# Mutating a minibinder against sigma-E

The target was the bacterial ECF RNA polymerase sigma-E factor.

Target sequence: MAEQLTDQALVERVQQGDKKAFNLLVSRYQNKVAGLLTRYVSRNDIPDVVQESFIKAYRSIESFRGESAFYTWLYRIAVNTAKNYLTAQGRRPPNEDILAEDAENYDVGTHLRDVDTPENEMLSSELERIVFDTIHNLPEDLKTAITLRELEGLSYEDIAEIMDCPVGTVRSRIFRAREMIENKIQPLM

Starting binder sequence: SLEKFLARLLQSVLRKRVAQALDEMEANGQLTEENVQRWLGRKRAVAAKYKDKPEIYQAFMDVINAV

Structure prediction before any mutation:
């Protein structure tokens, strides 16, 4: 069996009962899913939410029909899992700082330093920081919509299914998110 | 990707800035080719700061060259 099987080939093997093929999909996508989820849940919760996402994907893989890329379908499951996790935490939060995790992971100055730079790279790093900070401070629905659309490349219809809302709501959330980000950067231009 | 997102975002903002600048020049009776090119020259200098980010640089230049 070739080690470099396509996602479609692995999915088909899983659907035929080959559980080991699913482990290859996990290995291929685990870090990508973890990276996505850093935008939603704290660093301490990422391993649990990643694991739950793949458990849900395994349980649902018979319903995957290949109308989208496997990665896109997996992302829908992961975002829904993270959203449900946040809702459960919101009902019983220790405090409002749970999403902002510890100060150990917050290191703004260190993240932006140490590029041996002309002013070009300093301005570029500051711009990226302002955009990231603005996204982190968006209302959750705006943050989710703009992240899925602009950073993950999902269609409006896929985003609407993931967020359980009309496509028109997705469009307005993306527009408002862009507007808030643009307002933050316009004075720098 | 992040660079592509930034490029589209900055392009949208720059288009608004161009429209605003042209409207202000017209309102002040100063809409001349010389004034427009001077203003665009300053924006080309800003764009040059993104030479290491080709999609951002090109997004700026696409707007500037369309004026």
């Amino acid at each position: 069996m070739a080690e470099q099987l396509t996602d479609q080939a692995l999915v088909e093997r899983v659907q035929q009962g080959d559980k080991k093929a699913f482990n290859l999909l996990v290995s291929r996508y685990q870090n990508k899913v973890a990276g996505l989820l850093t935008r939603y849940v704290s660093r301490n919760d990422i391993p649990d939410v990643v694991q739950e996402s793949f458990i849900k994907a395994y349980r649902s893989i018979e319903s995957f029909r290949g109308e989208s890329a496997f990665y896109t379908w997996l992302y829908r499951i992961a975002v829904n899992t993270a959203k449900n996790y946040l809702t459960a935490q919101g009902r019983r939060p220790p405090n409002e700082d749970i999403l902002a995790e510890d100060a150990e992971n917050y290191d703004v100055g260190t993240h932006l330093r140490d590029v041996d730079t002309p002013e070009n790279e300093m301005l570029s790093s500051e711009l990226e920081r302002i955009v990231f900070d603005t996204i982190h401070n968006l209302p959750e629905d705006l943050k989710t919509a703009i992240t899925l659309r602009e950073l993950e490349g999902l269609s409006y219809e896929d985003i609407a299914e993931i967020m359980d809302c009309p496509v028109g709501t997705v469009r307005s959330r993306i527009f408002r998110a862009r507007e808030m980000i643009e307002n933050k950067i316009q004075p720098l231009m | 990707s992040l660079e592509k997102f930034l490029a589209r975002l900055l392009q949208s903002v720059l288009r608004k800035r161009v429209a605003q600048a042209l409207d202000e020049m017209e309102a002040n009776g100063q809409l001349t080719e010389e004034n427009v090119q001077r203003w665009l020259g300053r924006k080309r200098a800003v764009a040059a700061k993104y030479k290491d980010k080709p999609e951002i640089y090109q997004a700026f230049m696409d707007v500037i060259n369309a004026v």

Every structure and outcome here came from computational prediction, not from laboratory measurement.

## 1. F5I

F5, on the binder's first helix, rested against target I146, E150 and L151. With isoleucine there, the design ranked worse than the start, which remained the incumbent, or best design so far. The variant could not be placed reliably, perhaps because a shorter, branched side chain lacked the ring's reach.

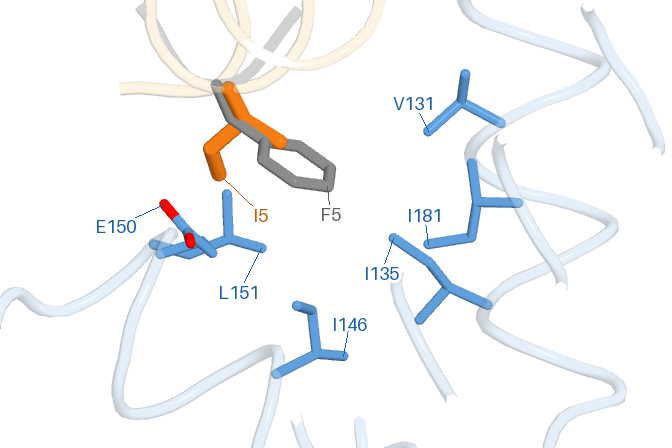
F5I overlaid on the incumbent's pose, with the old side chain gray, the new one orange, and target residues including I146, E150 and L151 blue. These views use one predicted model apiece and draw its polar contacts as dashes; the discussion ignores those that don't recur across predictions.

## 2. Y50F

On binder helix 2, Y50 contacted target S124 and L127. Predicted binding was weaker with phenylalanine, and the binding position became uncertain. Only a hydroxyl had been removed, and it had shown no hydrogen bond to the target, so the contacts did not explain the loss.

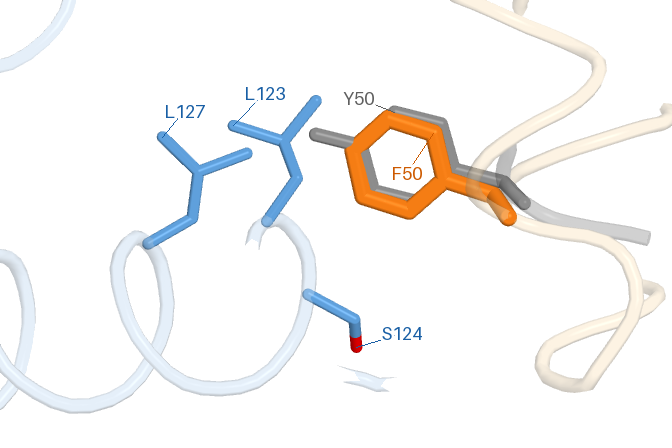
Y50F beside target L123, S124 and L127.

## 3. F5L

Leucine replaced the binder ring that lay on target I146, E150 and L151. Predicted affinity was lower, and no dependable pose emerged. Together with isoleucine, this suggested that the site needed phenylalanine's size or flat shape as well as its hydrophobicity.

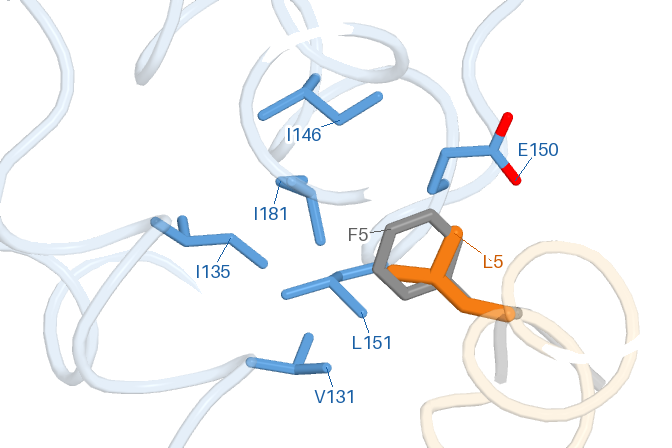
F5L near target I146, E150 and L151.

## 4. K16F/K49R

Binder K16, on helix 1, formed a salt bridge with target E182, while K49, on helix 2, touched target L123. The double mutation reduced predicted binding and left the pose in doubt. Phenylalanine's inability to pair with a carboxylate was a plausible cause, but neither mutation was tested alone.

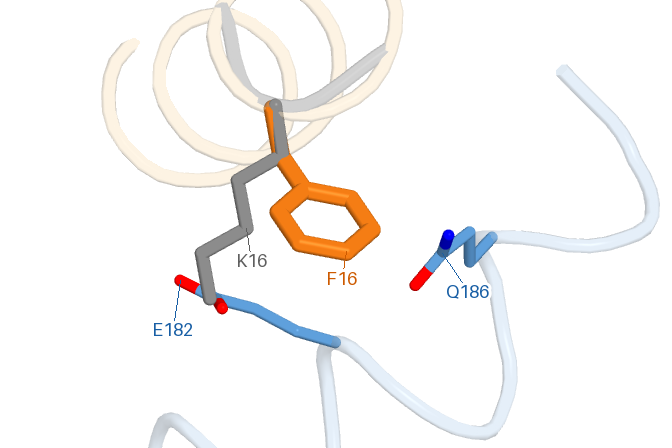
K16F superimposed on the incumbent's pose, with target E182 and Q186.

## 5. L6K

L6, on binder helix 1, sat against target E128 and V131. The lysine design ranked worse and had no clear placement. Although lysine could in principle pair with E128, its charge probably suited the nonpolar surface of V131 poorly.

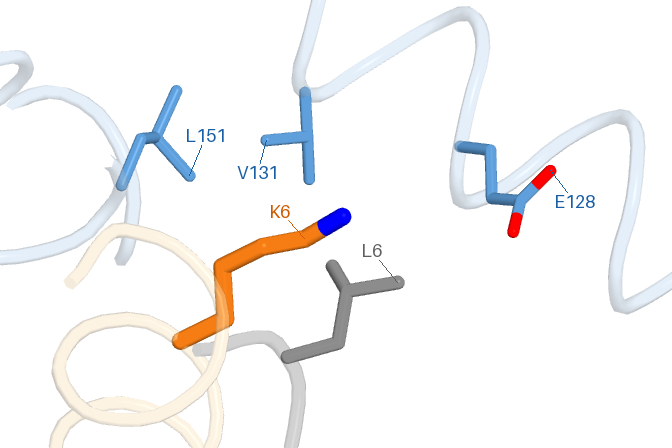
L6K laid onto the incumbent's pose beside target E128, V131 and L151.

## 6. L6N

Small, polar asparagine replaced the same leucine next to target E128 and V131. Predicted binding was reduced, with no trustworthy model of the complex. Since asparagine carried no charge, lost hydrophobic contact seemed the problem it shared with lysine.

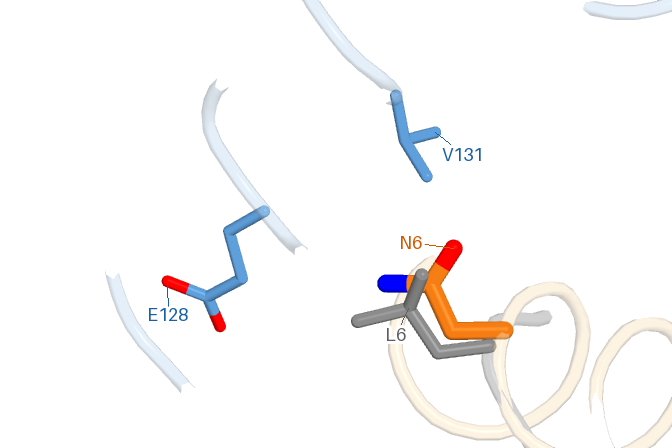
L6N overlaid on the incumbent's pose, with target E128 and V131.

## 7. S1M

At the binder's N-terminus, S1 only grazed target E150 and L151. Methionine left predicted binding essentially unchanged and was not kept. M1 settled against target L151, while binder F5 lost its contact with target I146, so the gain and loss may have cancelled.

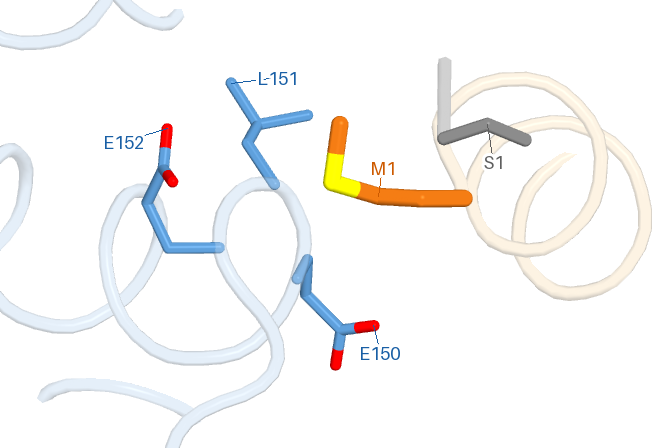
S1M next to target E150, L151 and E152.

## 8. F5K

This mutation put a flexible, positive side chain where the binder's phenylalanine met target I146, E150 and L151. Predicted affinity was lower. The pose was unresolved, but any attraction to E150 apparently failed to make up for removing the ring from two hydrophobic neighbors.

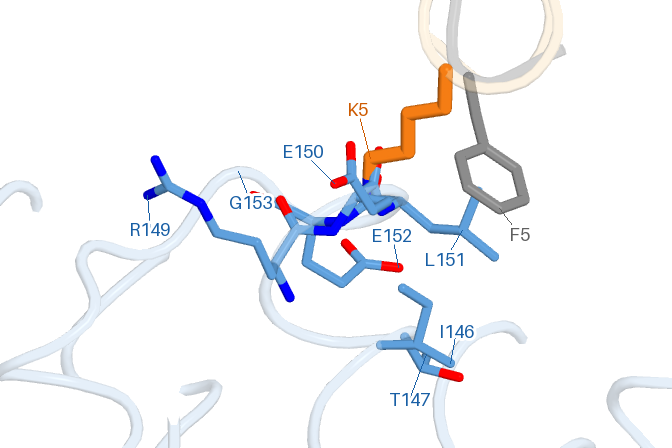
K5 of the F5K design on the incumbent's pose, near target I146, E150 and L151.

## 9. R17W/D52V

Binder R17, on helix 1, leaned on target Q186, whereas the binder's loop residue D52 had no consistent target partner. The design ranked worse and could not be positioned with confidence. Tryptophan's bulk or valine's effect on the loop could have been responsible.

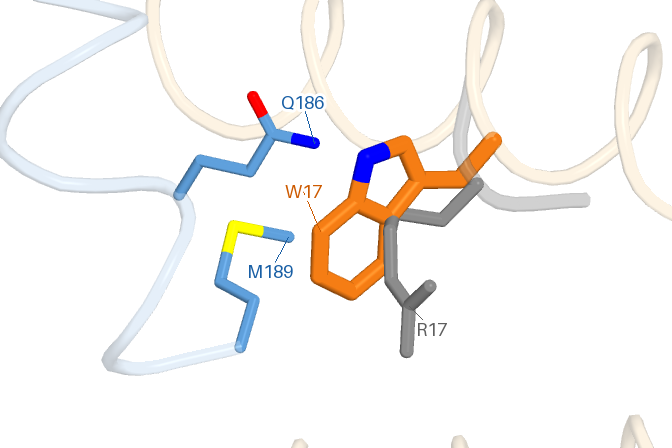
R17W with target Q186 and M189.

## 10. L10R

L10, on binder helix 1, made a hydrophobic contact with target L127. Arginine gave weaker predicted binding, so the start remained the incumbent. No convincing pose was found, possibly because a large, charged group was hard to accommodate against leucine.

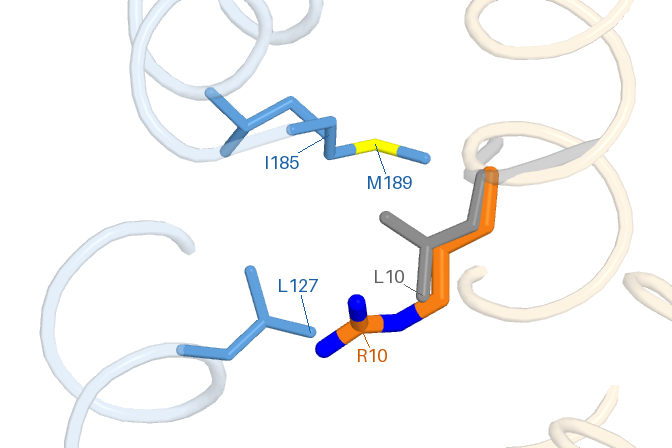
L10R superimposed on the incumbent's pose near target L127, I185 and M189.

## 11. R8S

R8, also on binder helix 1, made only glancing contact with target E150. Serine improved predicted binding, and this design became the incumbent. S8 hydrogen-bonded to target R178, and binder L6 gained contact with target L127. A small hydroxyl-bearing side chain probably complemented R178 better than another positive charge had.

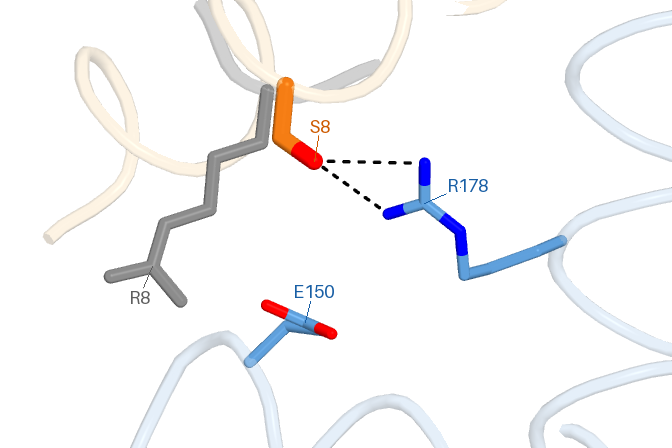
R8S alongside target E150 and R178.

## 12. R17K

In the incumbent, binder R17 lay against target Q186 and hydrogen-bonded to the backbone of target Q186 and M189. Predicted binding was far stronger with lysine, making R8S/R17K the incumbent.

K17 packed against both residues without those hydrogen bonds. With the charge preserved, its slimmer shape may have fitted the end of the target helix better, though the contacts did not account for so large a gain.

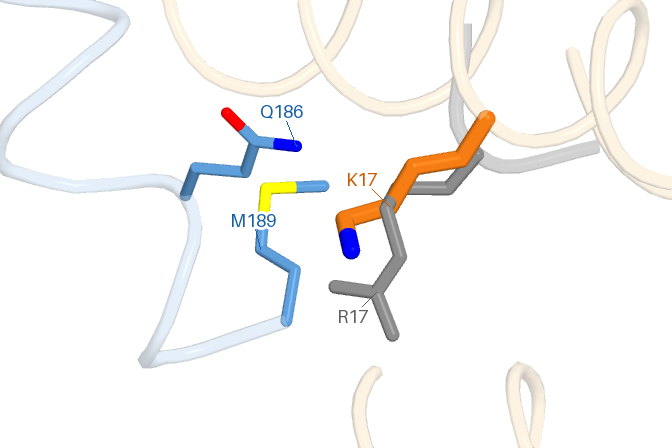
R17K beside target Q186 and M189.

## 13. K17Q/I56Q

Binder K17 rested on target Q186 and M189, and I56, on binder helix 3, brushed target L127. With glutamine at both positions, predicted affinity was higher, and both mutations joined R8S in the incumbent.

Q17 hydrogen-bonded to the target backbone at Q186, Q56 still only skimmed L127, and binder V46 gained contact with target M189. A neutral amide may have suited position 17, but the paired change left the credit unassigned.

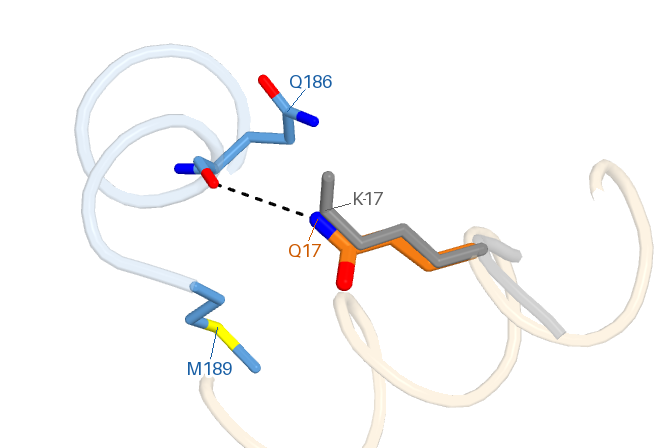
K17Q near target Q186 and M189.

## 14. L6R/L14M

Binder L6 now contacted target L127, E128 and V131, while L14, farther along helix 1, scarcely reached target M189. This design ranked far worse than the incumbent, and its placement was unreliable. The lysine and asparagine results pointed to arginine at position 6, although a contribution from M14 could not be excluded.

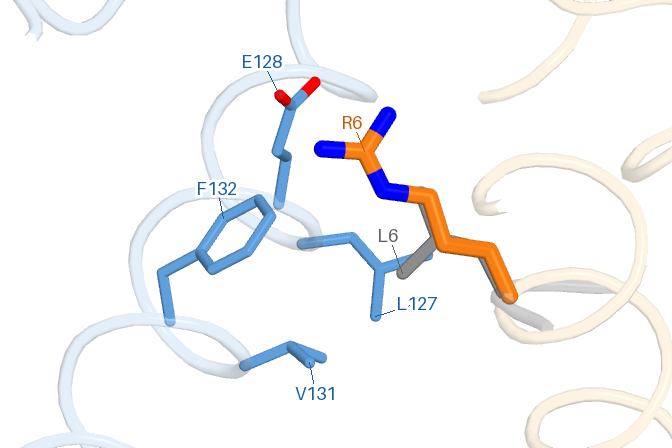
L6R laid onto the incumbent's pose, with target L127, E128, V131 and F132.

## 15. K43M/K53H

K43, on binder helix 2, hydrogen-bonded to the backbone of target M189, and the binder's loop residue K53 lightly touched target S124. Predicted binding was greatly reduced, so the incumbent stood.

H53 packed against S124, but M43 had no lasting target contact, and binder V46 lost its hold on M189. Weaker anchoring at the target's C-terminal end was a likely cause, although the two mutations were not separated.

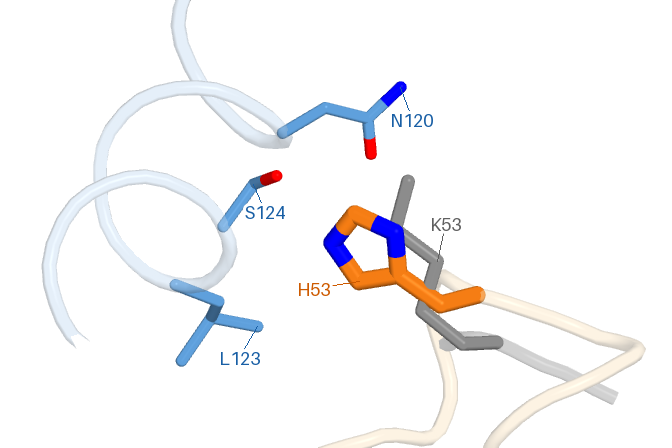
K53H next to target N120, L123 and S124.

## 16. L6F

Phenylalanine replaced the binder leucine lying across target L127, E128 and V131. The design ranked about level with the incumbent and was not carried forward.

F6 kept target E128 and V131 and traded L127 for F132. Binder F5 gained contacts with target V131 and I135, and binder Q56 hydrogen-bonded to target E128. The site appeared to tolerate a larger hydrophobic residue, though the added contacts brought no clear benefit.

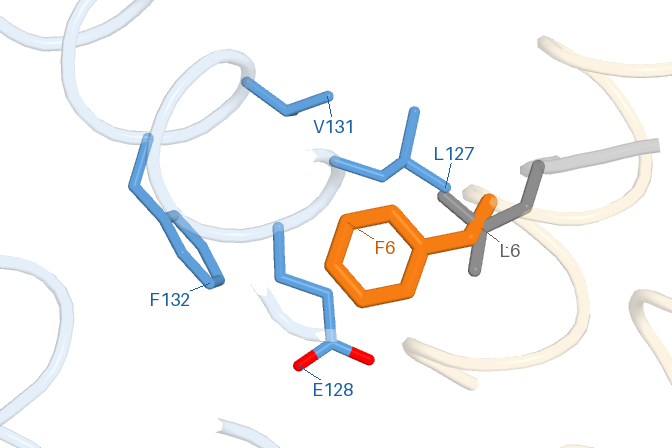
L6F among target L127, E128, V131 and F132.

## The final design and what the target favored

The best design was number 13, which carried R8S/R17Q/I56Q relative to the start. It ranked far better than the start, and its interface was predicted with confidence.

Final binder sequence: SLEKFLASLLQSVLRKQVAQALDEMEANGQLTEENVQRWLGRKRAVAAKYKDKPEQYQAFMDVINAV

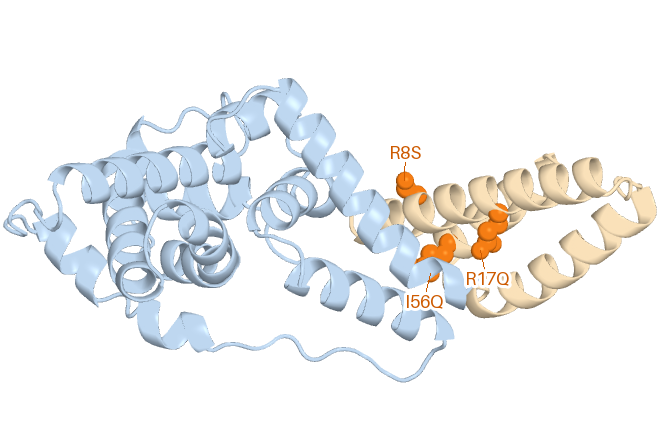
The final complex, with the target pale blue, the binder pale orange, and the side chains changed by R8S/R17Q/I56Q as orange spheres.

The predictions favored a hydrophobic face on binder helix 1, formed by L2, F5, L6, L9, L10 and V13. Position 5 did best with phenylalanine against target I146 and E150, position 6 accepted leucine or phenylalanine beside target V131, and position 10 preferred leucine to arginine. Positions 2, 9 and 13 were never varied.

Around that face, the predictions favored polar partners: a small S8 for target R178, S12 and a positive K16 for target E182, and Q17, K43 and K49 for the target backbone at Q186, M189 and L188, respectively. Of these, only S8 was supported by a single mutation, though lysine alone ranked far above arginine at position 17. Binder Y50 covered target L127, while binder V46 and F60 met target M189.

The changes to avoid, by these predictions, were aliphatic or positive replacements for binder F5, polar or positive residues at position 6, arginine at position 10, and removal of the Y50 hydroxyl. Paired mutations also argued, less firmly, against hydrophobic replacements at binder positions 16, 17 and 43.